# A minibinder for an Acidobacteriota anti-sigma factor antagonist

A phenylalanine is the only aromatic residue at this site on an anti-sigma factor antagonist from Acidobacteriota. It lies in a mostly helical surface of aliphatic side chains, serines and charged residues. All structures and binding effects described here come from computation, not experiment.

Target sequence: MSPRREKRNTVALEITLREQGDVTILDLNGRATIGLGNDLLNAKLRQVVDSGAKKLLINLAGMTQIDSSGISSVVRTFVTMERSNGSLKLLSPLGRVKEVLAVTRLLAAIPTFEDEAKALASFR

Starting binder, 82 residues: SRRFRRALRALIDDLRREARRRGSPALRELVARLERYLDDPEGQDPDEFFDEIMAFIARNGRELDLDPATVRRIMSVFADAN

The binder meets the site with helices 3 and 4 and the loop between them. Each variant is built on and compared with the reference, the best design so far. Target residues are marked as such, and all others are the binder's.

## 1. Leu66Lys

Leu66, in the loop, hydrogen-bonds through its backbone to target Arg105. With lysine here, predicted affinity is far lower, and the binder cannot be placed reliably. Lysine has the same backbone, so the leucine side chain may be what holds the loop in shape.

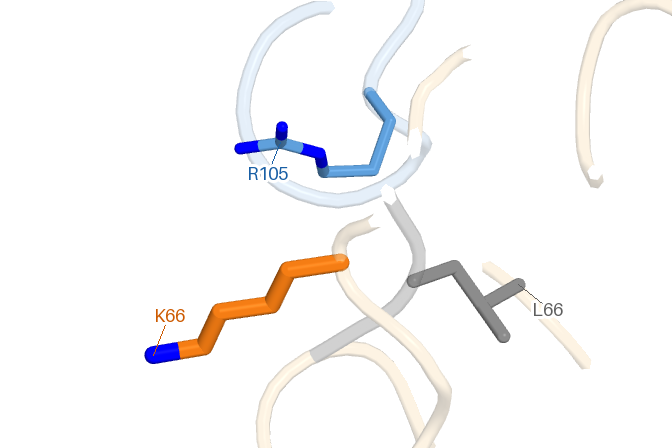
Leu66Lys beside target Arg105, with the old side chain gray, the new one orange and target residues blue. Only one of the repeated predictions is pictured each time, with dashes for its possible hydrogen bonds; the text follows the consensus of the predictions, so the two can differ.

## 2. Ser76Glu and Asp80Met

Both helix 4 residues engage target Arg83, Ser76 by a backbone hydrogen bond and Asp80 by a salt bridge. The pair is predicted to destabilize the complex, and the binding mode becomes uncertain. Losing the charge at 80 may contribute, but the changes are not separated.

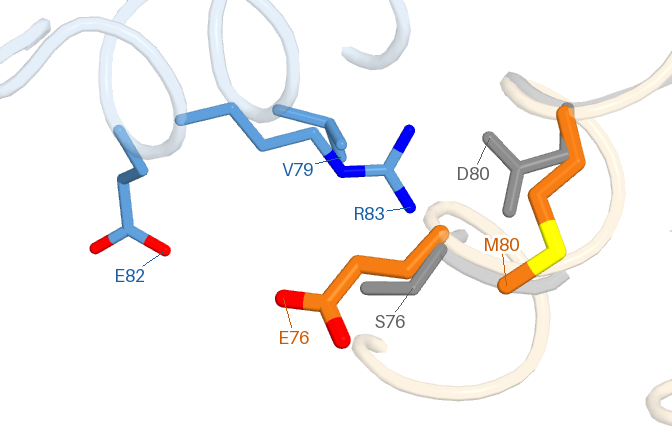
Ser76Glu and Asp80Met near target Val79, Glu82 and Arg83, with the variant laid onto the earlier design's pose.

## 3. Asp65His and Pro68Gln

Asp65, in the loop, forms a salt bridge with target Arg105, while Pro68 in helix 4 rests against target Ala108. Predicted affinity is about the same. His65 only grazes the arginine, but Gln68 keeps the alanine contact and hydrogen-bonds to its backbone, perhaps offsetting the loss.

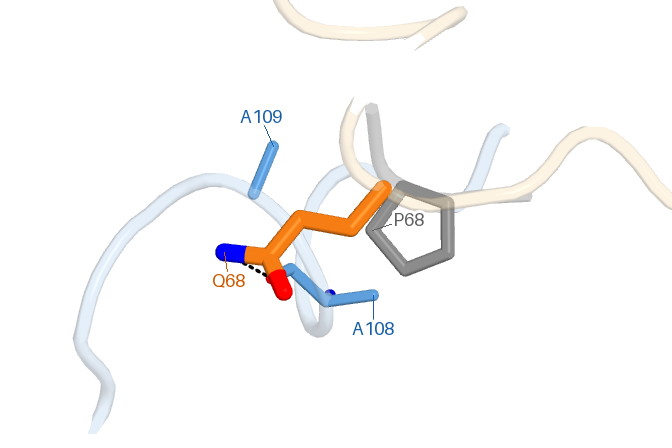
Pro68Gln with target Ala108 and Ala109.

## 4. Phe50Leu and Met75Leu

Phe50 in helix 3 covers target Ser72 and Val75. Met75 in helix 4 sits among target Val75, Phe78, Leu106 and Ile110. The two leucines leave predicted affinity essentially unchanged.

Leu50 hardly reaches target Val75, and Leu75 contacts target Phe78 and Val79. Target Arg83 trades its salt bridge with Asp80 for a hydrogen bond to the Ala79 backbone. Keeping both side chains hydrophobic apparently allows some rearrangement.

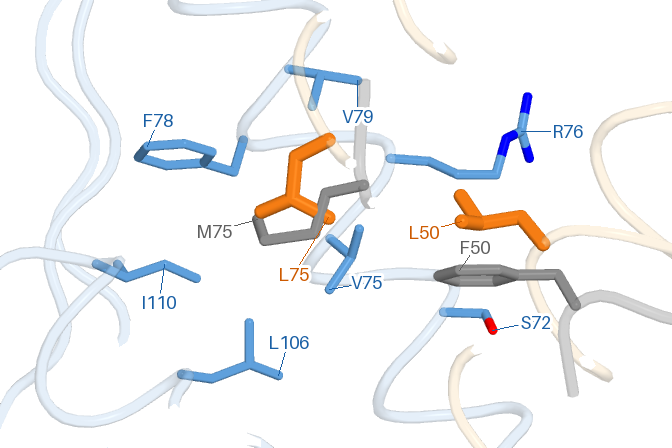
Met75Leu and Phe50Leu among target Ser72, Val75, Phe78, Val79, Leu106 and Ile110.

## 5. Ala55Ile, Leu66Ser and Ala79Thr

Ala55 in helix 3 brushes target Ser68, Leu66 makes its backbone bond to target Arg105, and Ala79 in helix 4 meets target Val79. This variant is predicted to destabilize the complex greatly, and no dependable arrangement emerges. Losing Leu66 could be enough, as in variant 1, though the larger side chains at 55 and 79 may also crowd their neighbors.

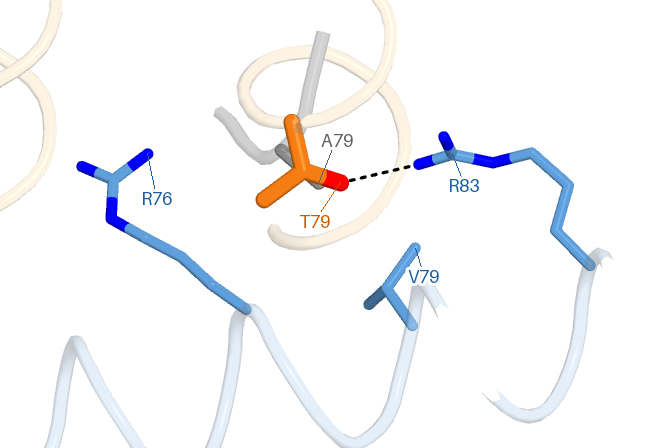
Ala79Thr near target Arg76, Val79 and Arg83.

## 6. Val71Asn

Val71 in helix 4 lies against target Arg105 and Ala109. Asparagine gives lower predicted affinity and an uncertain placement. A polar amide probably suits the alanine methyl and the arginine's hydrocarbon stem less well than valine does.

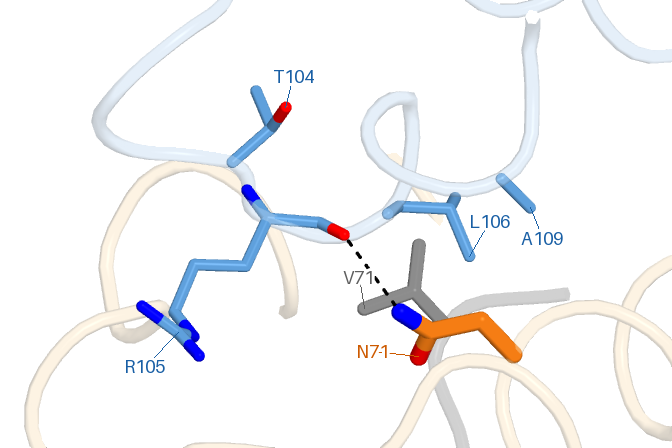
Val71Asn beside target Thr104, Arg105, Leu106 and Ala109.

## 7. Arg72Tyr and Met75Ile

Arg72 in helix 4 lies along target Phe78 and Ala109, bonds to that alanine's backbone and forms a salt bridge with target Glu82. Met75 occupies the hydrophobic patch alongside. Predicted affinity is lower with both replaced, and the model finds no reliable fit. Tyrosine cannot make the salt bridge, and isoleucine branches close to the helix, so either could be responsible.

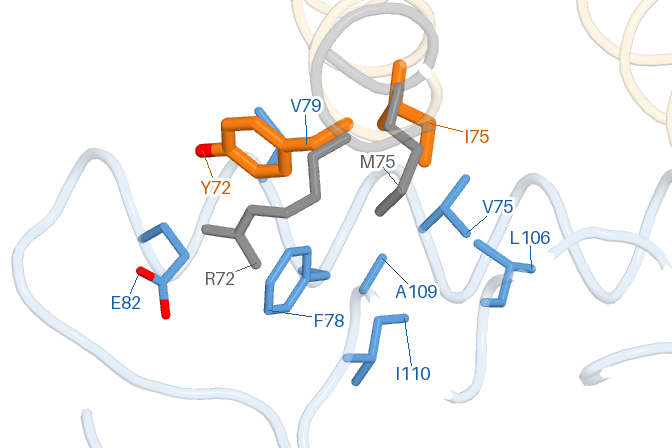
Met75Ile and Arg72Tyr with target Val75, Phe78, Glu82, Leu106, Ala109 and Ile110.

## 8. Leu66Gly

This change removes the side chain from the loop residue whose backbone bonds to target Arg105. It is predicted to destabilize the complex severely, leaving the binder's position unresolved. Lysine, serine and glycine all lack leucine's hydrophobic branch, which supports a role for it in organizing the loop.

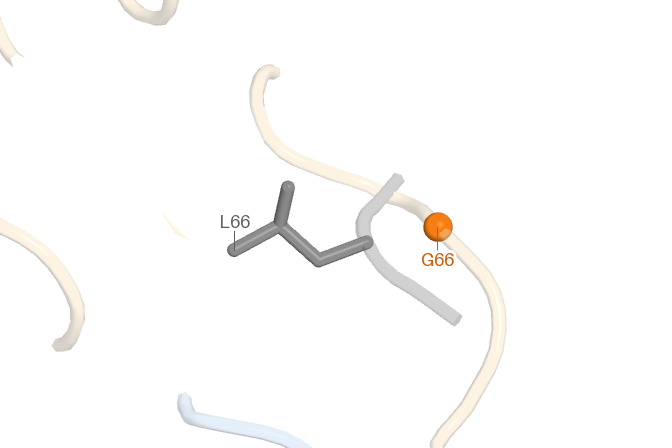
Leu66Gly, with no target residue close enough to be drawn.

## 9. Arg73Gln, Ser76Glu and Phe78Val

Of these helix 4 residues, only Ser76 has a steady target contact, its backbone bond to target Arg83. Together the changes are predicted to stabilize the complex, and this variant becomes the reference.

Glu76 keeps the bond, while Gln73 and Val78 make no lasting contact. Phe50 gains target Arg76, and Met54 gains target Ser72 and Val75, as Met75 loosens from target Leu106 and Ile110. The helices may be seated differently, but no single change can be credited. Tolerance of Glu76 here does cast suspicion on Asp80Met in variant 2.

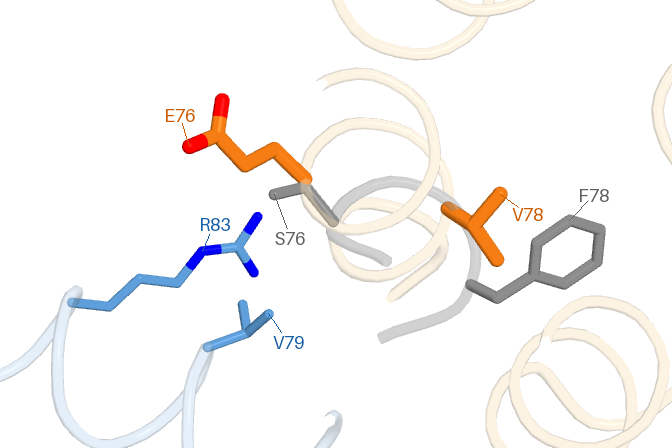
Ser76Glu and Phe78Val with target Val79 and Arg83.

## 10. Asp51Gln, Ala58Gln and Asp80Glu

In helix 3, Asp51 hydrogen-bonds to target Ser72 and pairs with target Arg76, and Ala58 touches target Ser68. Asp80 pairs with target Arg83. Predicted affinity holds level.

Gln51 lies against target Ser68 and Ser69, bonding to the former through its backbone, and Gln58 reaches target Val100 and Val103. Glu80 keeps the salt bridge, and Glu76 joins it. These gains may be balanced by the lost Asp51 interactions and by the new Phe50 and Met54 contacts of variant 9 slipping away.

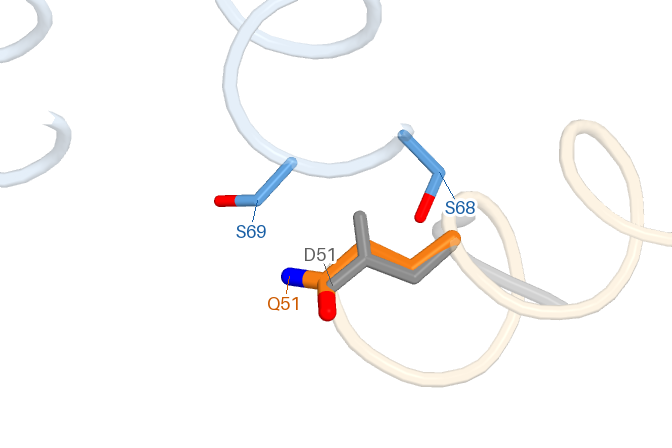
Asp51Gln with target Ser68 and Ser69, with the old binder laid onto the new pose.

## 11. Ala58Met

Ala58 contacts only target Ser68. Predicted affinity is higher with methionine, which is carried forward. Met58 extends across target Asp67, Ser68, Val100 and Thr104. Met75 also regains target Leu106, while Met54 leaves target Val75. The long, flexible, nonpolar side chain probably fills space that alanine leaves open.

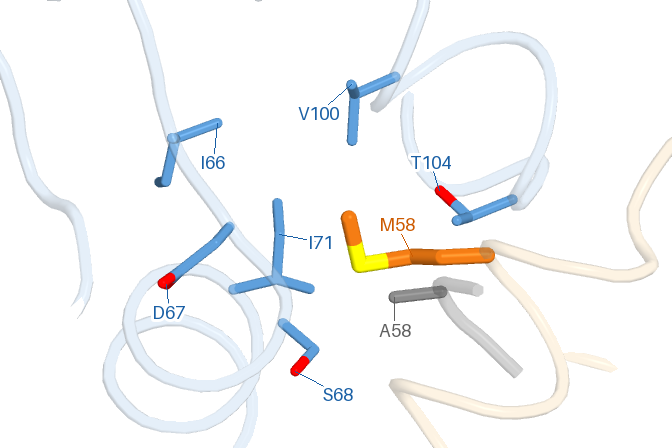
Ala58Met among target Ile66, Asp67, Ser68, Ile71, Val100 and Thr104.

## 12. Phe50Tyr, Met58His and Glu76Trp

Phe50 touches target Ser72, Val75 and Arg76, Met58 spans target Asp67, Ser68, Val100 and Thr104, and the Glu76 backbone bonds to target Arg83. Predicted affinity is much lower for the combination, which has no trustworthy docked structure. Rigid histidine may fit poorly where methionine bends, although the added hydroxyl at 50 or bulk at 76 could also be at fault.

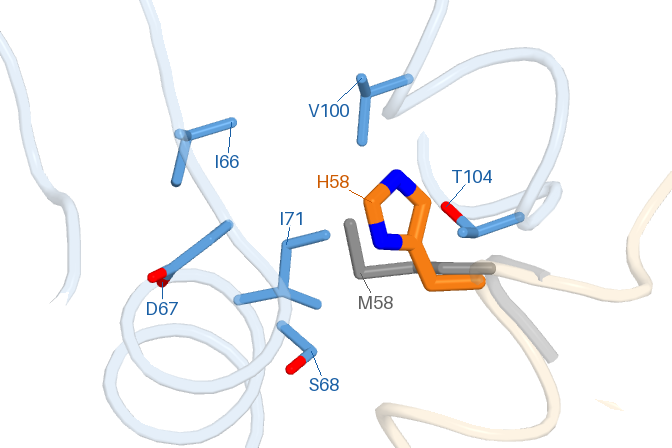
Met58His among target Ile66, Asp67, Ser68, Ile71, Val100 and Thr104.

## 13. Glu76Gln

Glu76 bonds to target Arg83 through its backbone. Removing its charge has little effect on predicted affinity. Gln76 keeps that bond, suggesting the charge is dispensable in this reference. Elsewhere, Met54, Arg62 and Pro68 pick up target Val75, Val103 and Arg105 respectively, and Met75 loses target Leu106.

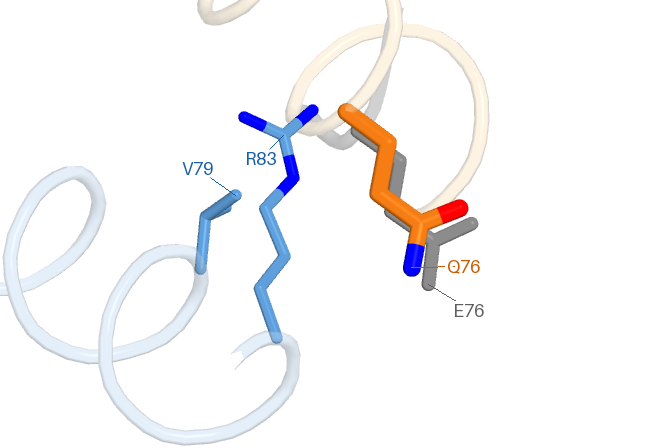
Glu76Gln with target Val79 and Arg83.

## 14. Met75His

Met75 nestles among target Val75, Phe78, Leu106 and Ile110. Histidine is predicted to destabilize the complex sharply. Of those partners it keeps only the valine, probably because a polar, rigid ring cannot follow this hydrophobic surface as methionine, or in part leucine, can.

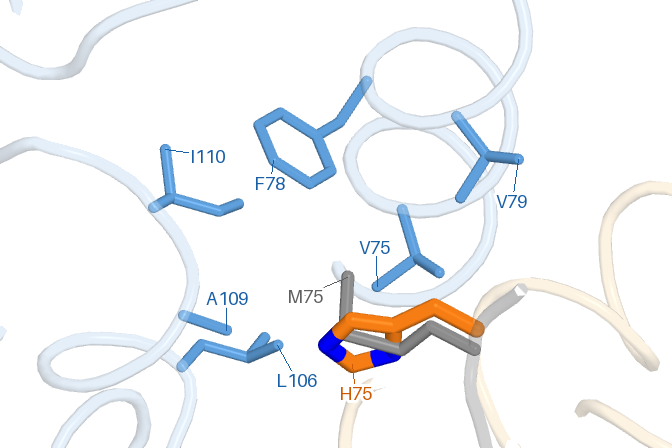
Met75His among target Val75, Phe78, Val79, Leu106, Ala109 and Ile110.

## 15. Asp51Gly and Ala79Ser

Asp51 engages target Ser72 and Arg76, and Ala79 rests on target Val79. The variant's predicted affinity is far lower. Ser79 keeps its contact, whereas Gly51 scarcely meets target Ser72. Glycine, which removes the polar side chain and tends to weaken helices, is the likelier cause, though it is not tested alone.

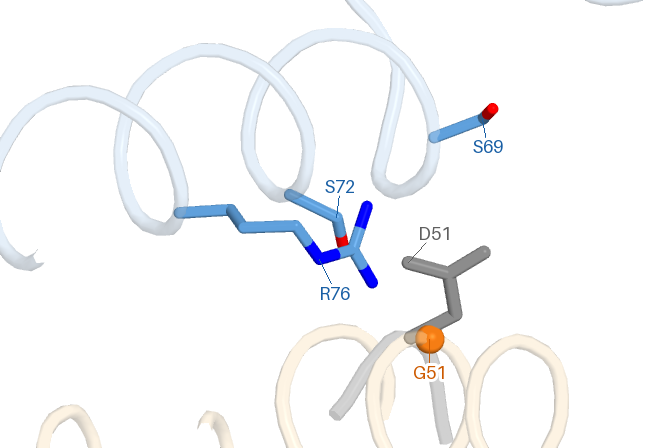
Asp51Gly near target Ser69, Ser72 and Arg76.

## 16. Asp14Asn

Asp14 sits in helix 1 and has no steady target contact. Asparagine is predicted to stabilize the complex substantially, giving a new reference. Asn14 also stays clear of the target. Met75 gains target Ala109, and Asp47 loses its salt bridge with target Arg76, but these shifts do not explain so large an effect.

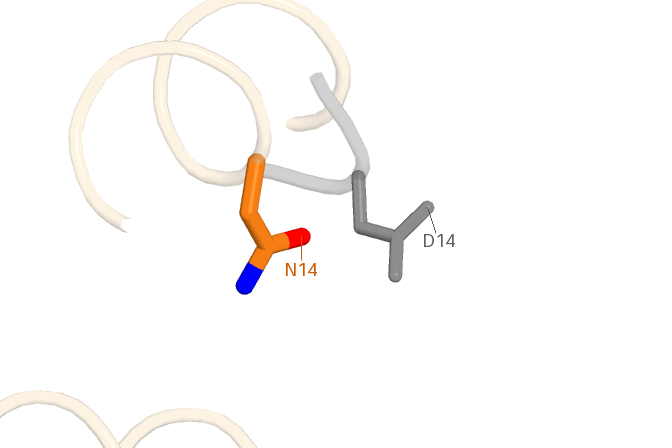
Asp14Asn, with no target residue near enough to be drawn.

## 17. Asp47Leu and Phe50Ala

In this reference, these helix 3 residues are marginal, with Asp47 skimming target Arg76 and Phe50 skimming target Ser72. Replacing both yields higher predicted affinity, and the pair is kept.

Leu47 and Ala50 remain at the fringe, but Val78 now contacts target Ser72. Removing the ring may let helix 4 settle closer, though the individual contributions are unknown.

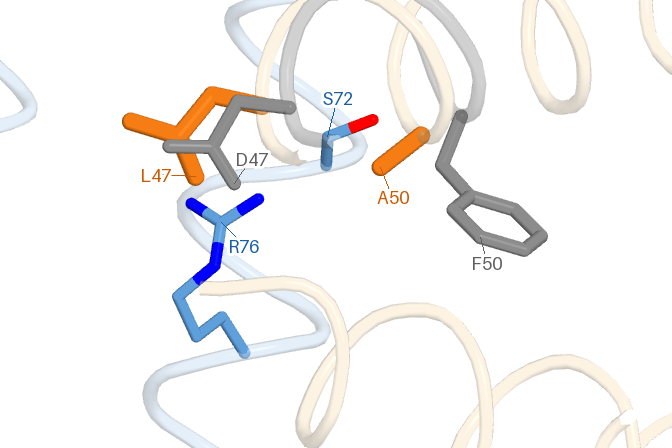
Phe50Ala and Asp47Leu with target Ser72 and Arg76.

## 18. Asp13Ala and Arg20Glu

Neither of these helix 1 residues contacts the target consistently. Predicted affinity stays about where it is, and Ala13 and Glu20 likewise remain off the interface. Removing a negative charge from this helix is evidently not always as helpful as it appears at position 14.

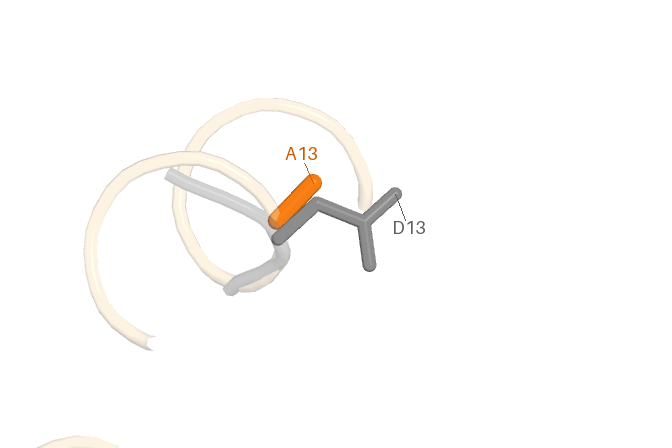
Asp13Ala, with no target residue close enough to be drawn.

## 19. Arg20Glu

Here the charge of Arg20, which has no stable target partner, is reversed on its own. The change is predicted neither to stabilize nor to destabilize the complex appreciably. Glu20 finds no partner either, suggesting that neither change in variant 18 masks a large effect of the other.

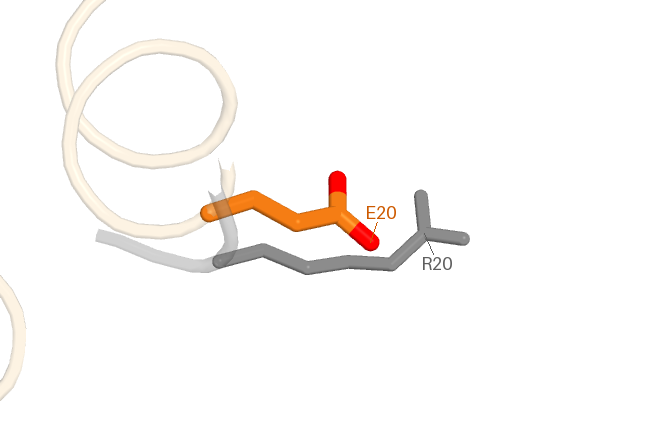
Arg20Glu, with no target residue near enough to be drawn.

## The resulting design

Variant 17 is the best overall, with a confidently modelled interface and far higher predicted affinity than the starting binder. It carries Asp14Asn, Asp47Leu, Phe50Ala, Ala58Met, Arg73Gln, Ser76Glu and Phe78Val.

Final sequence: SRRFRRALRALIDNLRREARRRGSPALRELVARLERYLDDPEGQDPLEFADEIMAFIMRNGRELDLDPATVRQIMEVVADAN

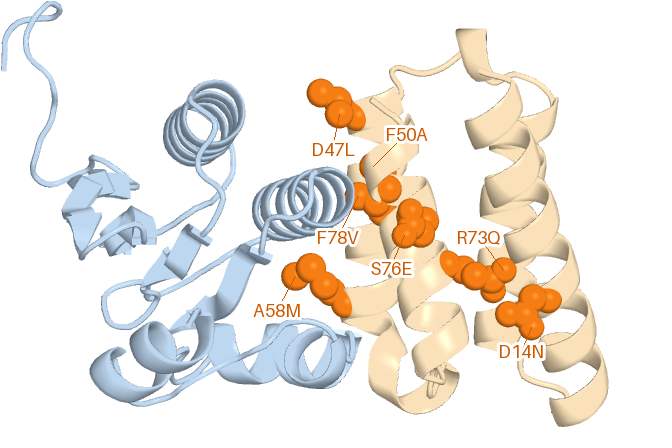
The final complex, with the target pale blue, the binder pale orange and side chains that differ from the start as orange spheres.

## What this target wants

The predictions favor flexible hydrophobic side chains at two positions: Met75 against target Val75, Phe78, Leu106, Ala109 and Ile110, and Met58 reaching target Val100 and Thr104. Met54 and Ile57 add packing in helix 3, as do the small nonpolar Val71, Val78 and Ala79 in helix 4. Leu66 appears to support the loop, and every replacement tried is strongly disfavored.

Around this core, position 51 suits a polar side chain facing target Ser68, Ser69 and Ser72. Arg72 pairs with target Glu82, Asp65 with target Arg105, and Glu76 and Asp80 with target Arg83, although the charges at 65 and 76 appear replaceable. Position 50 needs no aromatic ring, and Asn14 is favored for reasons the contacts leave unclear.

The predictions argue against asparagine at 71 and histidine at 75. From combined changes only, they also caution against glycine at 51, histidine at 58, tyrosine at 72 and methionine at 80. Arg3 sits near the like charge of target Arg83, a possible repulsion that remains untested.